Changing a minibinder against a single-stranded DNA-binding protein

The target was the single-stranded DNA-binding protein of Pedobacter jeongneungensis.

Target sequence: MRRTKNTVTLIGFVGKDPIFNSVGTEKIPFAAFSLITNDVVKRADPAQPGKYIMETRPNYHKIVAWRRNAEIIRDYVKGKAYINIEGRLFTNEYKDGNGATQKSVEIVVNEILLLDKGRDTATLTEMSTSQLEELNDVPGTDENLNEEVY

Starting binder sequence: GLRERVRRALARALIEELGFSREEAERIAEEIVRQYEGDEESFESLVENGDRELMSFLEWVARILARQANQ

The two are predicted to dock like this:
Amino acid sequence: MRRTKNTVTLIGFVGKDPIFNSVGTEKIPFAAFSLITNDVVKRADPAQPGKYIMETRPNYHKIVAWRRNAEIIRDYVKGKAYINIEGRLFTNEYKDGNGATQKSVEIVVNEILLLDKGRDTATLTEMSTSQLEELNDVPGTDENLNEEVY
Amino acid sequence: GLRERVRRALARALIEELGFSREEAERIAEEIVRQYEGDEESFESLVENGDRELMSFLEWVARILARQANQ
């Protein structure tokens, strides 16, 4: 069987706060939000021949996560958050109010990383449990050093 | 209040633009409003300013909720 590949990686800003809910008889959790990415394009300046202006074009991506990823979003992702997602494209069909078939594209989350203001102090102070354990080189729950969290 | 205006606007959009039955539209709109209650600024923009991007997003969430309820 020939493999295919379906992956999308986006870095952008969450729009409004994610919605968290459940669907179906099994109450499968989902979370949904828009992710905004900005393209910057150069355009000729109509007021200054030979000059260019930089224009921002936002793109809105419909992001949905299921099960554990939905719970992570519920607990950690708020509107305006700066995040990295990795996911896959899904195209859905639906009938509109006139009975016409429409298509919509959504991205289903595989992984999420919160980026807020890049590497911040909390990330640095929390990152190093495994690094602390490597420095101490002890198995189990020994109490040799009480330094960093990974 | 503002919550009820948002619920009615969303339910109307689900009926008119997506063809939901009145019962389904009202049920789903109520569920979305209940889940999204804490964002009064966003709901104000939808009712007062006609925020089409937010409406498009909420319609999409409604389609997700409807998929499993009907199948």

All structures and binding effects here were predicted from computer models of the interface, and none was measured.

Candidate 1. The starting binder served as the template, the best design so far, and received two changes in helix 4: arginine 63 to phenylalanine and isoleucine 64 to threonine. Arg63 had rested on the target's Tyr94 and hydrogen-bonded to its Ser104, close to the like charge of its Lys62, while Ile64 lay against target Phe30. The predicted effect on binding, judged against the template, was a large reduction. The binder could not be placed reliably, and the two changes could not be weighed separately.

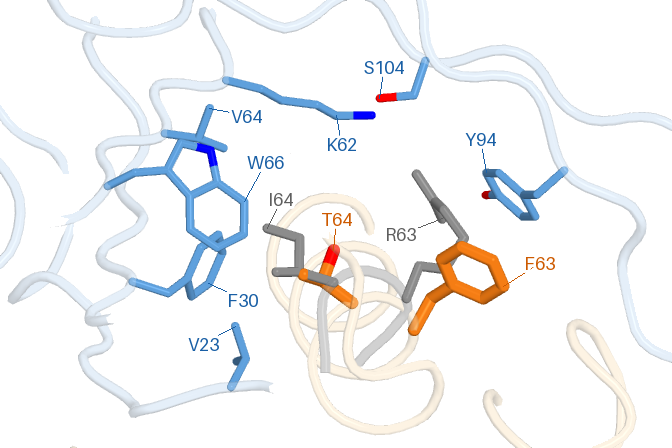
Arginine 63 to phenylalanine and isoleucine 64 to threonine near target Phe30, Lys62, Tyr94 and Ser104, with old side chains gray, new ones orange and target residues blue. Dashes in these pictures mark polar contacts in a single prediction; the description keeps to bonds found in a majority of the models.

Candidate 2. Isoleucine 64 to valine, made alone, removed one carbon from the side chain touching target Phe30. The variant behaved in the model as a severely compromised binder. Val64 still met Phe30 and also touched target Trp66, but the binder's Leu18 came away from target Tyr94. The shorter side chain may have altered how the helix was seated, although the contacts hardly accounted for so large a loss.

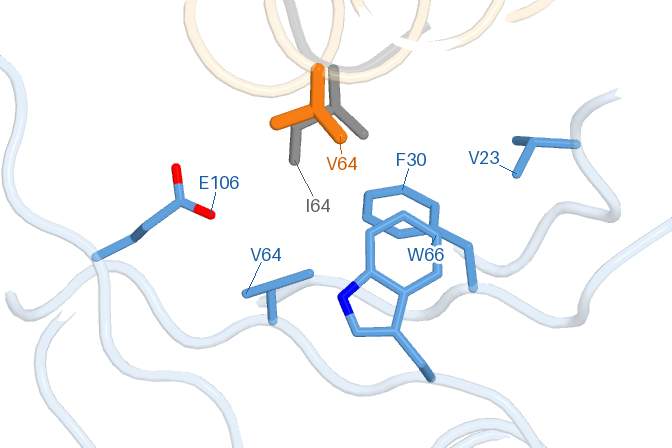
Isoleucine 64 to valine, with target Val23, Phe30, Val64 and Trp66.

Candidate 3. Arginine 63 to tyrosine was paired with glutamine 68 to threonine. Arg63 had engaged the target's Tyr94 and Ser104, and Gln68, farther along helix 4, its Val23 and Gly24. The modeled complex suggested that the pair greatly loosened binding. Tyr63 kept Tyr94 without the hydrogen bond to Ser104, and Thr68 retained only Val23. Either loss could have contributed.

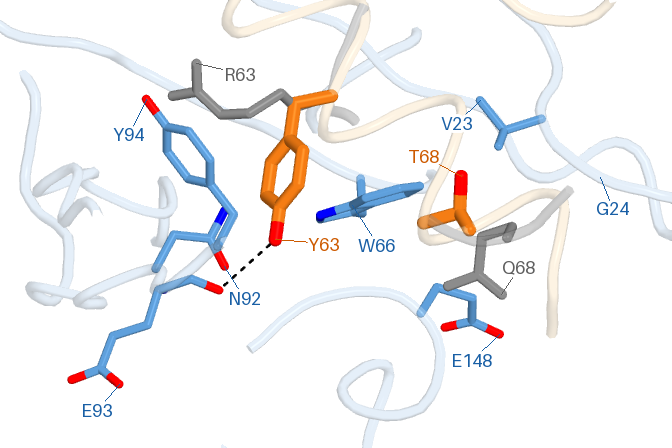
Glutamine 68 to threonine and arginine 63 to tyrosine, with target Val23, Gly24 and Tyr94.

Candidate 4. Tryptophan 60 to tyrosine altered the middle of helix 4, where the indole had covered the target's Ala32, Lys62, Ile63, Val64 and Glu106 and donated a hydrogen bond to that glutamate. Under this change, predicted affinity fell sharply. No dependable pose emerged. One possibility was that tyrosine pushed its hydroxyl into a largely nonpolar site where it found no partner.

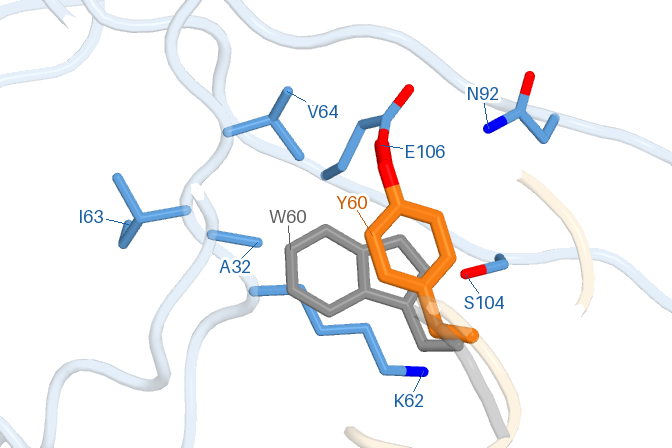
Tryptophan 60 to tyrosine, with target Ala32, Lys62, Ile63, Val64 and Glu106.

Candidate 5. Leucine 65 to alanine shortened a helix 4 side chain that lay across target Asn21 and Phe30. The computed effect on binding was a reduction. Ala65 touched Phe30 but no longer reached Asn21, and the binder's Glu31 lost its hydrogen bond to that same asparagine. Contacts gained elsewhere did not compensate, probably because a methyl group left too much of this surface uncovered.

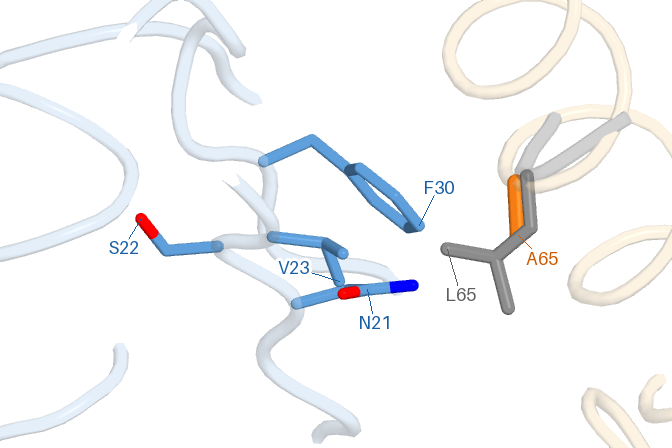
Leucine 65 to alanine, with target Asn21, Val23 and Phe30.

Candidate 6. Glutamate 31 to arginine, in helix 2, accompanied arginine 63 to tyrosine. Glu31 had hydrogen-bonded to the target's Asn21, and Arg63 to its Ser104. This variant was predicted to be a much poorer binder than the template. Its position on the target was uncertain. Both polar contacts had been put at risk together, so the charge reversal at position 31 could not be judged on its own.

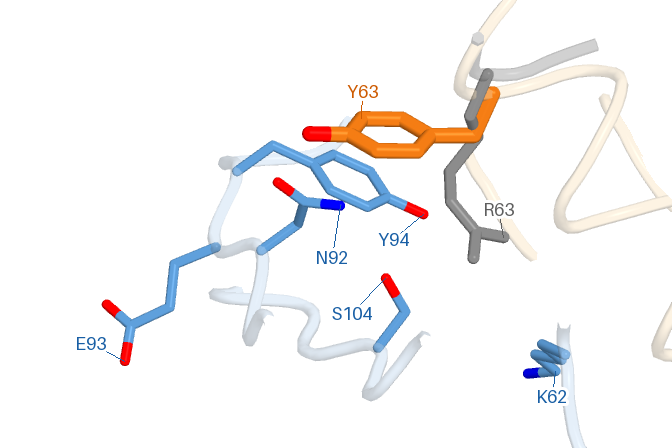
Arginine 63 to tyrosine, with target Lys62, Tyr94 and Ser104.

Candidate 7. Phenylalanine 57 to alanine and arginine 63 to lysine both fell on helix 4. Phe57 had nestled against the target's Ile19, Ala32 and Phe33, and Arg63 against its Tyr94 and Ser104. Modeling suggested that binding became far looser. There was no trustworthy arrangement to inspect. Removing the ring plausibly left a hydrophobic gap, but lysine, which keeps arginine's charge without its flat guanidinium group, may also have cost something.

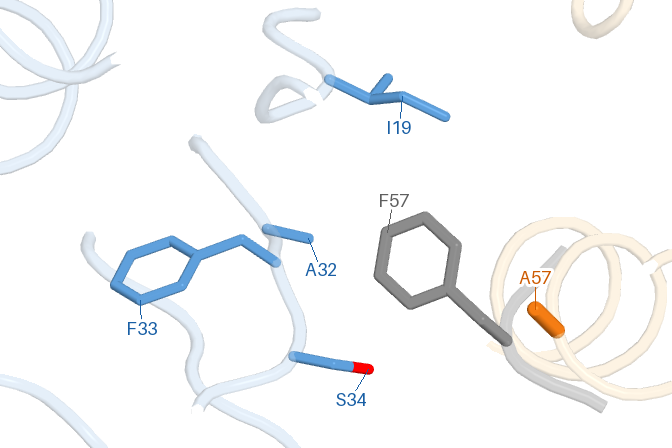
Phenylalanine 57 to alanine, laid onto the template's pose, with target Ile19, Ala32, Phe33 and Ser34.

Candidate 8. Isoleucine 32 to glutamate changed a helix 2 residue that only grazed target Ile19. Predicted affinity went down steeply. The model found no convincing complex, and so marginal a contact did not explain why. The isoleucine may have helped hold the binder's helices together, a job poorly suited to a charged side chain.

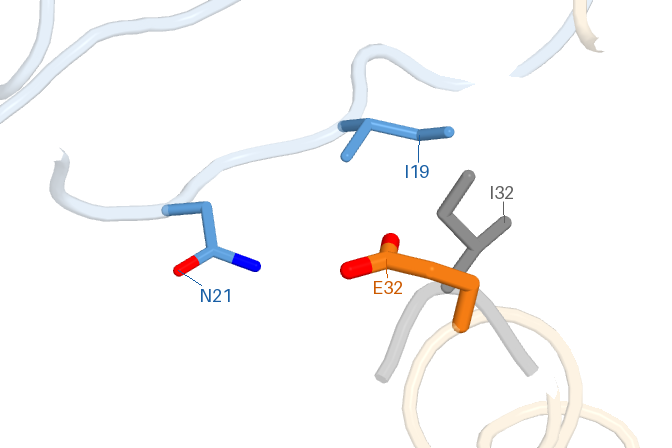
Isoleucine 32 to glutamate, laid onto the template's pose, with target Ile19 and Asn21.

Candidate 9. Aspartate 39 to asparagine removed a charge from the loop after helix 2, where Asp39 had just brushed target Lys16. The predicted effect on binding was neutral. Asn39 hydrogen-bonded to target Asp17, and the binder's Glu41 formed a salt bridge with Lys16. Such polar contacts at the rim compete with water, which may be why they brought no net benefit. The change was not kept.

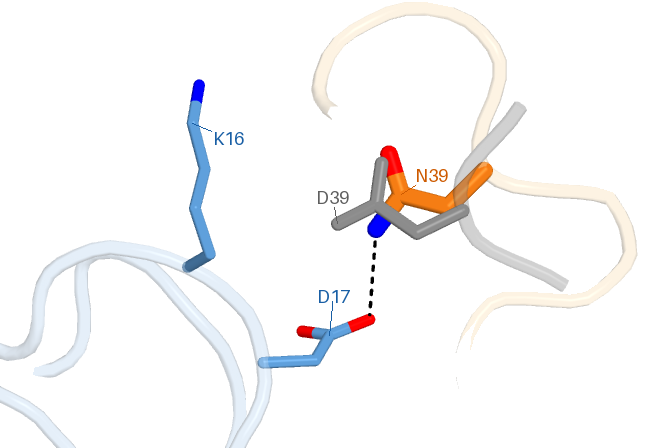
Aspartate 39 to asparagine, with target Lys16 and Asp17.

Candidate 10. Glutamate 53 to asparagine was combined with arginine 63 to valine. Glu53, early in helix 4, had leaned on the target's Tyr60, and Arg63 had bridged its Tyr94 and Ser104. The variant behaved computationally as a badly weakened binder. Both new residues kept their tyrosine contacts, but the Ser104 hydrogen bond disappeared, as did the contacts of binder Leu18 with target Tyr94 and binder Trp60 with target Ile63. The disturbance thus spread beyond the changed sites, though neither change could be singled out.

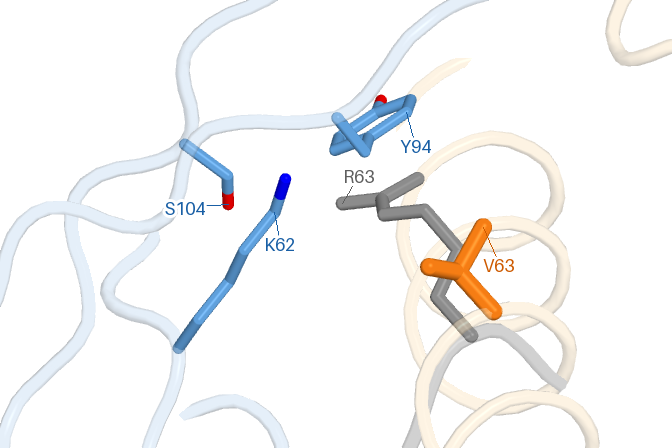
Arginine 63 to valine, with target Lys62, Tyr94 and Ser104.

Candidate 11. Glutamate 53 to lysine reversed the charge of the residue resting on target Tyr60. The modeled complex suggested that this loosened binding. Lys53 made no lasting contact with the target. Losing the packing against Tyr60 was the simplest explanation, and whether the charge itself mattered remained unclear.

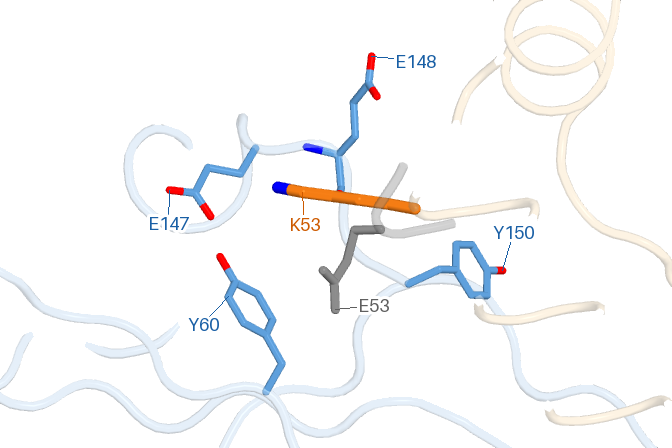
Glutamate 53 to lysine, with target Tyr60, Glu147, Glu148 and Tyr150.

Candidate 12. Glycine 19 to arginine, in the loop after helix 1, came with leucine 58 to lysine in helix 4. Gly19 had made only glancing contact with the target's Gly97, and Leu58 with its Ile19. Under these changes, computed affinity dropped a long way. The binder had no well-defined placement. Replacing a turn glycine or putting charge at a hydrophobic helix position could each have disturbed its fold, but the contacts offered no answer.

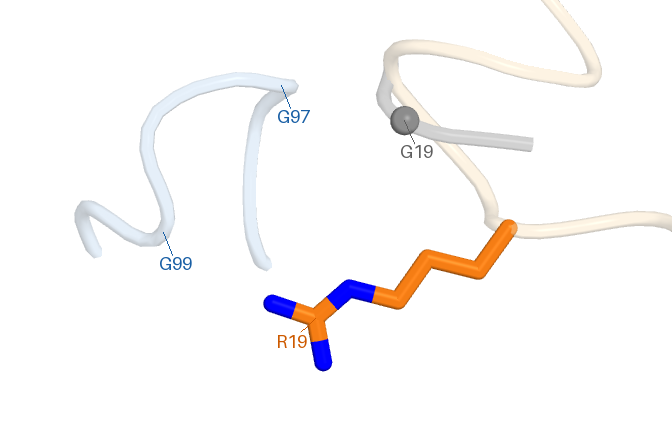
Glycine 19 to arginine, laid onto the template's pose, with target Gly97 and Gly99.

Candidate 13. Arginine 63 to leucine was made alone, at the position that touched the target's Tyr94, bonded to its Ser104 and sat near its Lys62. The effect on predicted binding was a large reduction. Leu63 preserved only the Tyr94 contact. Arginine's reach and hydrogen bonding therefore seemed to outweigh any repulsion from Lys62, a reading consistent with all the earlier paired changes at this position.

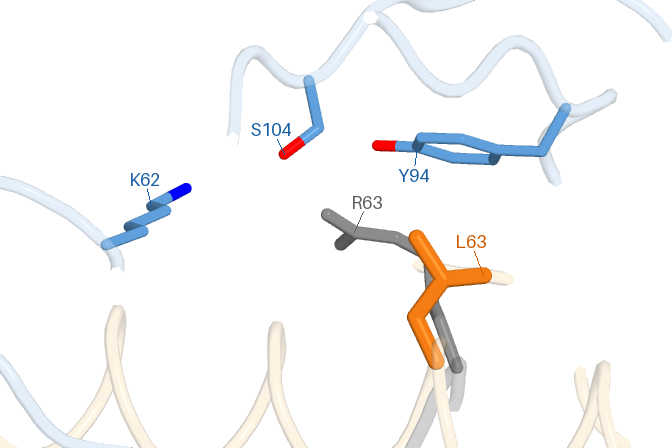
Arginine 63 to leucine, with target Lys62, Tyr94 and Ser104.

Candidate 14. Tryptophan 60 to phenylalanine replaced the indole that spanned the target's Ala32 and Lys62 to Val64 and bonded to its Glu106. The variant behaved in the model as an improved binder. Phe60 gave up Ala32 and the hydrogen bond but still contacted Lys62, Ile63, Val64 and Glu106, while the binder's Ile64 now reached target Val64. A smaller ring may have let the helix settle closer, without the hydroxyl that tyrosine had brought. This became the template.

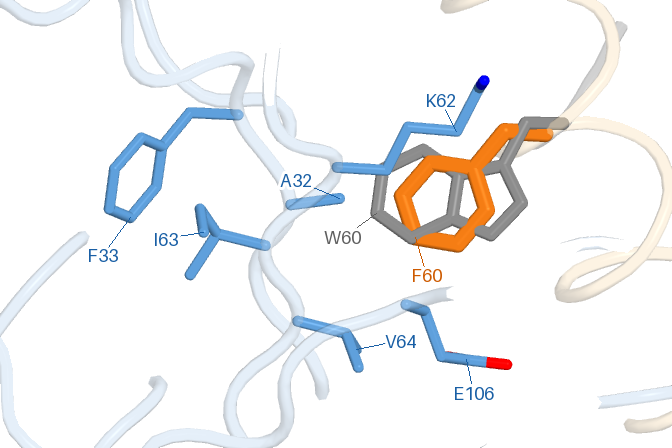
Tryptophan 60 to phenylalanine, with target Ala32, Lys62, Ile63, Val64 and Glu106.

Candidate 15. Glutamate 31 to isoleucine and glutamine 68 to tyrosine were made together. In the current template, Glu31 hydrogen-bonded to the target's Asn21 and Gln68 lay on its Trp66. The modeled complex suggested that the pair tightened binding. Ile31 scarcely reached Asn21, whereas Tyr68 contacted the target's Val23, Trp66, Pro139 and Thr141 and hydrogen-bonded to the Pro139 backbone. The binder's Gln71 also gained a backbone hydrogen bond with target Thr25. The broader footprint at position 68 was a plausible contributor, but neither change was tested alone. Both were carried forward.

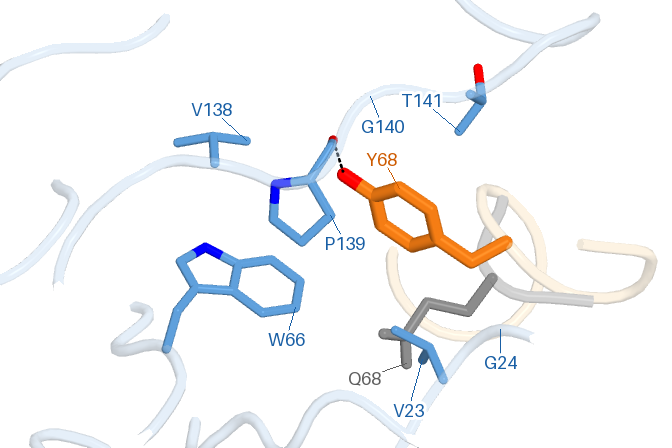
Glutamine 68 to tyrosine, with target Val23, Trp66, Pro139 and Thr141.

Candidate 16. Phenylalanine 57 to tyrosine added a hydroxyl to the ring seated on the target's Ile19, Ala32, Phe33 and Ser34. Under this change, predicted affinity went down. Tyr57 kept those contacts and even hydrogen-bonded to the Ala32 backbone, while the binder's Ser42 lost its bond to target Lys16. The new bond perhaps failed to repay the cost of stripping water from the hydroxyl. The template stayed as it was.

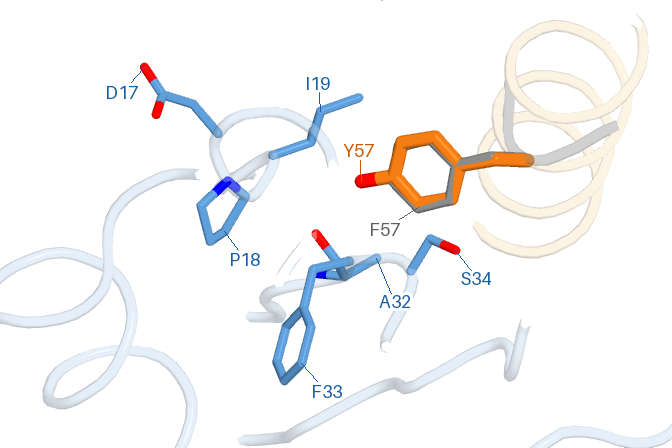
Phenylalanine 57 to tyrosine, with target Ile19, Ala32, Phe33 and Ser34.

Candidate 17. Leucine 65 to glutamate introduced a charge where the binder covered target Asn21 and Phe30. The computed effect on binding was a large reduction. Glu65 hydrogen-bonded to Asn21 and still touched Phe30, and binder Ser42 again lost its bond to target Lys16. A carboxylate against an aromatic face was probably costly. Taken with the alanine result, this suggested that the site needed both bulk and hydrophobicity.

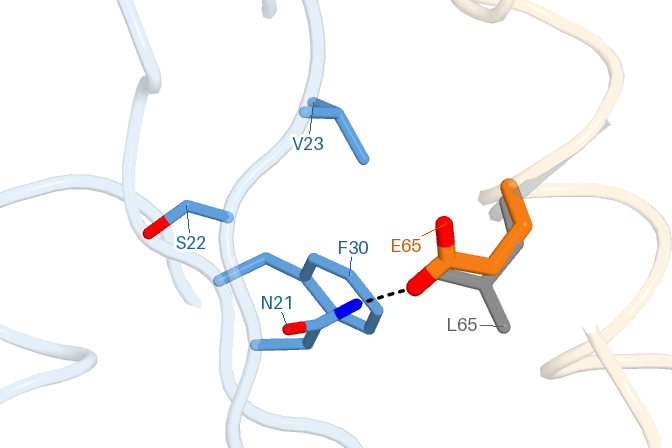
Leucine 65 to glutamate, with target Asn21, Val23 and Phe30.

Candidate 18. Serine 42 to threonine added a methyl group to the helix 3 residue that hydrogen-bonded to target Lys16. The variant was predicted to be an improved binder. Thr42 packed against Lys16 instead of bonding to it, and the binder's Tyr36 gained contact with target Asp17, although binder Asp39 also drew near that negative charge. Covering the lysine's hydrocarbon stem may have been worth more than an exposed hydrogen bond. The change joined the template.

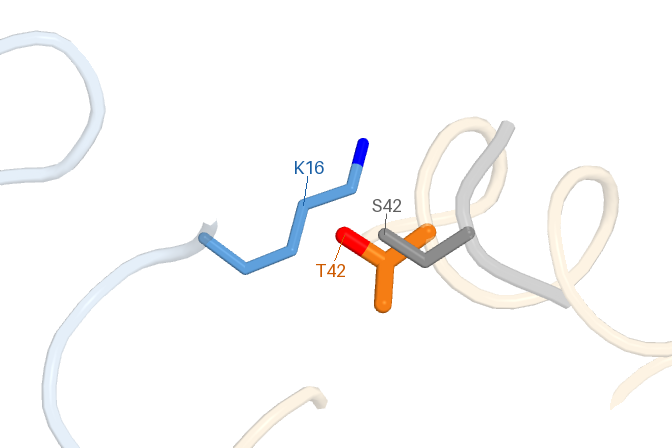
Serine 42 to threonine, with target Lys16.

Candidate 19. Glutamine 35 to valine changed a helix 2 residue that touched the target's Ile19 and hydrogen-bonded to its Phe20 backbone. The modeled complex suggested essentially no change in binding. Val35 kept Ile19, which the binder's Ile32 now also contacted, but the hydrogen bond went, along with binder Arg67's salt bridge to target Glu106 and some packing by binder Phe60 and Ile64. Gains and losses apparently balanced, and the glutamine was retained.

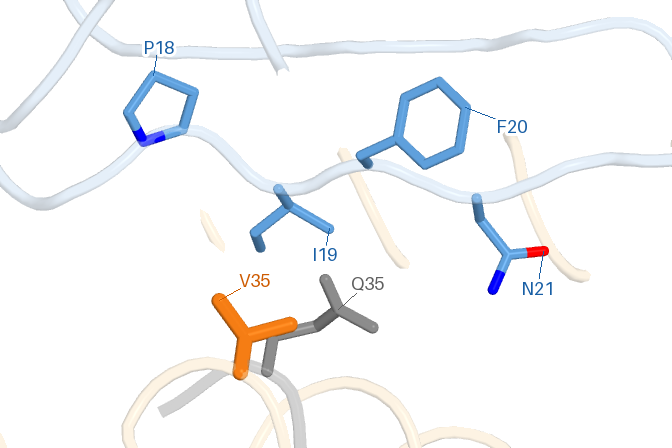
Glutamine 35 to valine, with target Ile19, Phe20 and Asn21.

The best design overall was candidate 18, which carried glutamate 31 to isoleucine, serine 42 to threonine, tryptophan 60 to phenylalanine and glutamine 68 to tyrosine. It was predicted to bind far better than the starting design, through a confidently modeled interface.

Final binder sequence: GLRERVRRALARALIEELGFSREEAERIAEIIVRQYEGDEETFESLVENGDRELMSFLEFVARILARYANQ

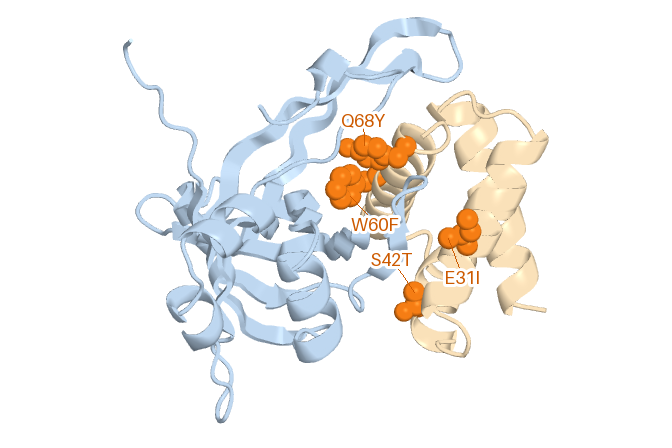
The whole final complex, with the target pale blue, the binder pale orange and the side chains that differ from the start shown as orange spheres.

For this target, the predictions favored a hydrophobic face of helix 4 laid across the strands. On the binder, that meant phenylalanine at 57 against target Ile19 and Ala32 to Ser34, phenylalanine at 60 against target Lys62 to Val64, and isoleucine at 64 and leucine at 65 around target Phe30, which the unvaried Val61 also touched. Arginine was favored at 63 for target Tyr94 and Ser104. Toward the edges, the preferred binder residues were threonine at 42 against target Lys16, glutamate over lysine at 53 against target Tyr60, and tyrosine at 68 reaching target Trp66 and the Pro139 loop, this last only as tested with isoleucine at 31. Binder positions 35 and 39 tolerated the alternatives tried.

The predictions argued against tyrosine at binder positions 57 and 60, shorter side chains at 64 and 65, negative charge at 32 and 65, and giving up Arg63. They favored close nonpolar fit over added hydrogen bonds, which at positions 39, 57 and 65 brought no gain in predicted binding.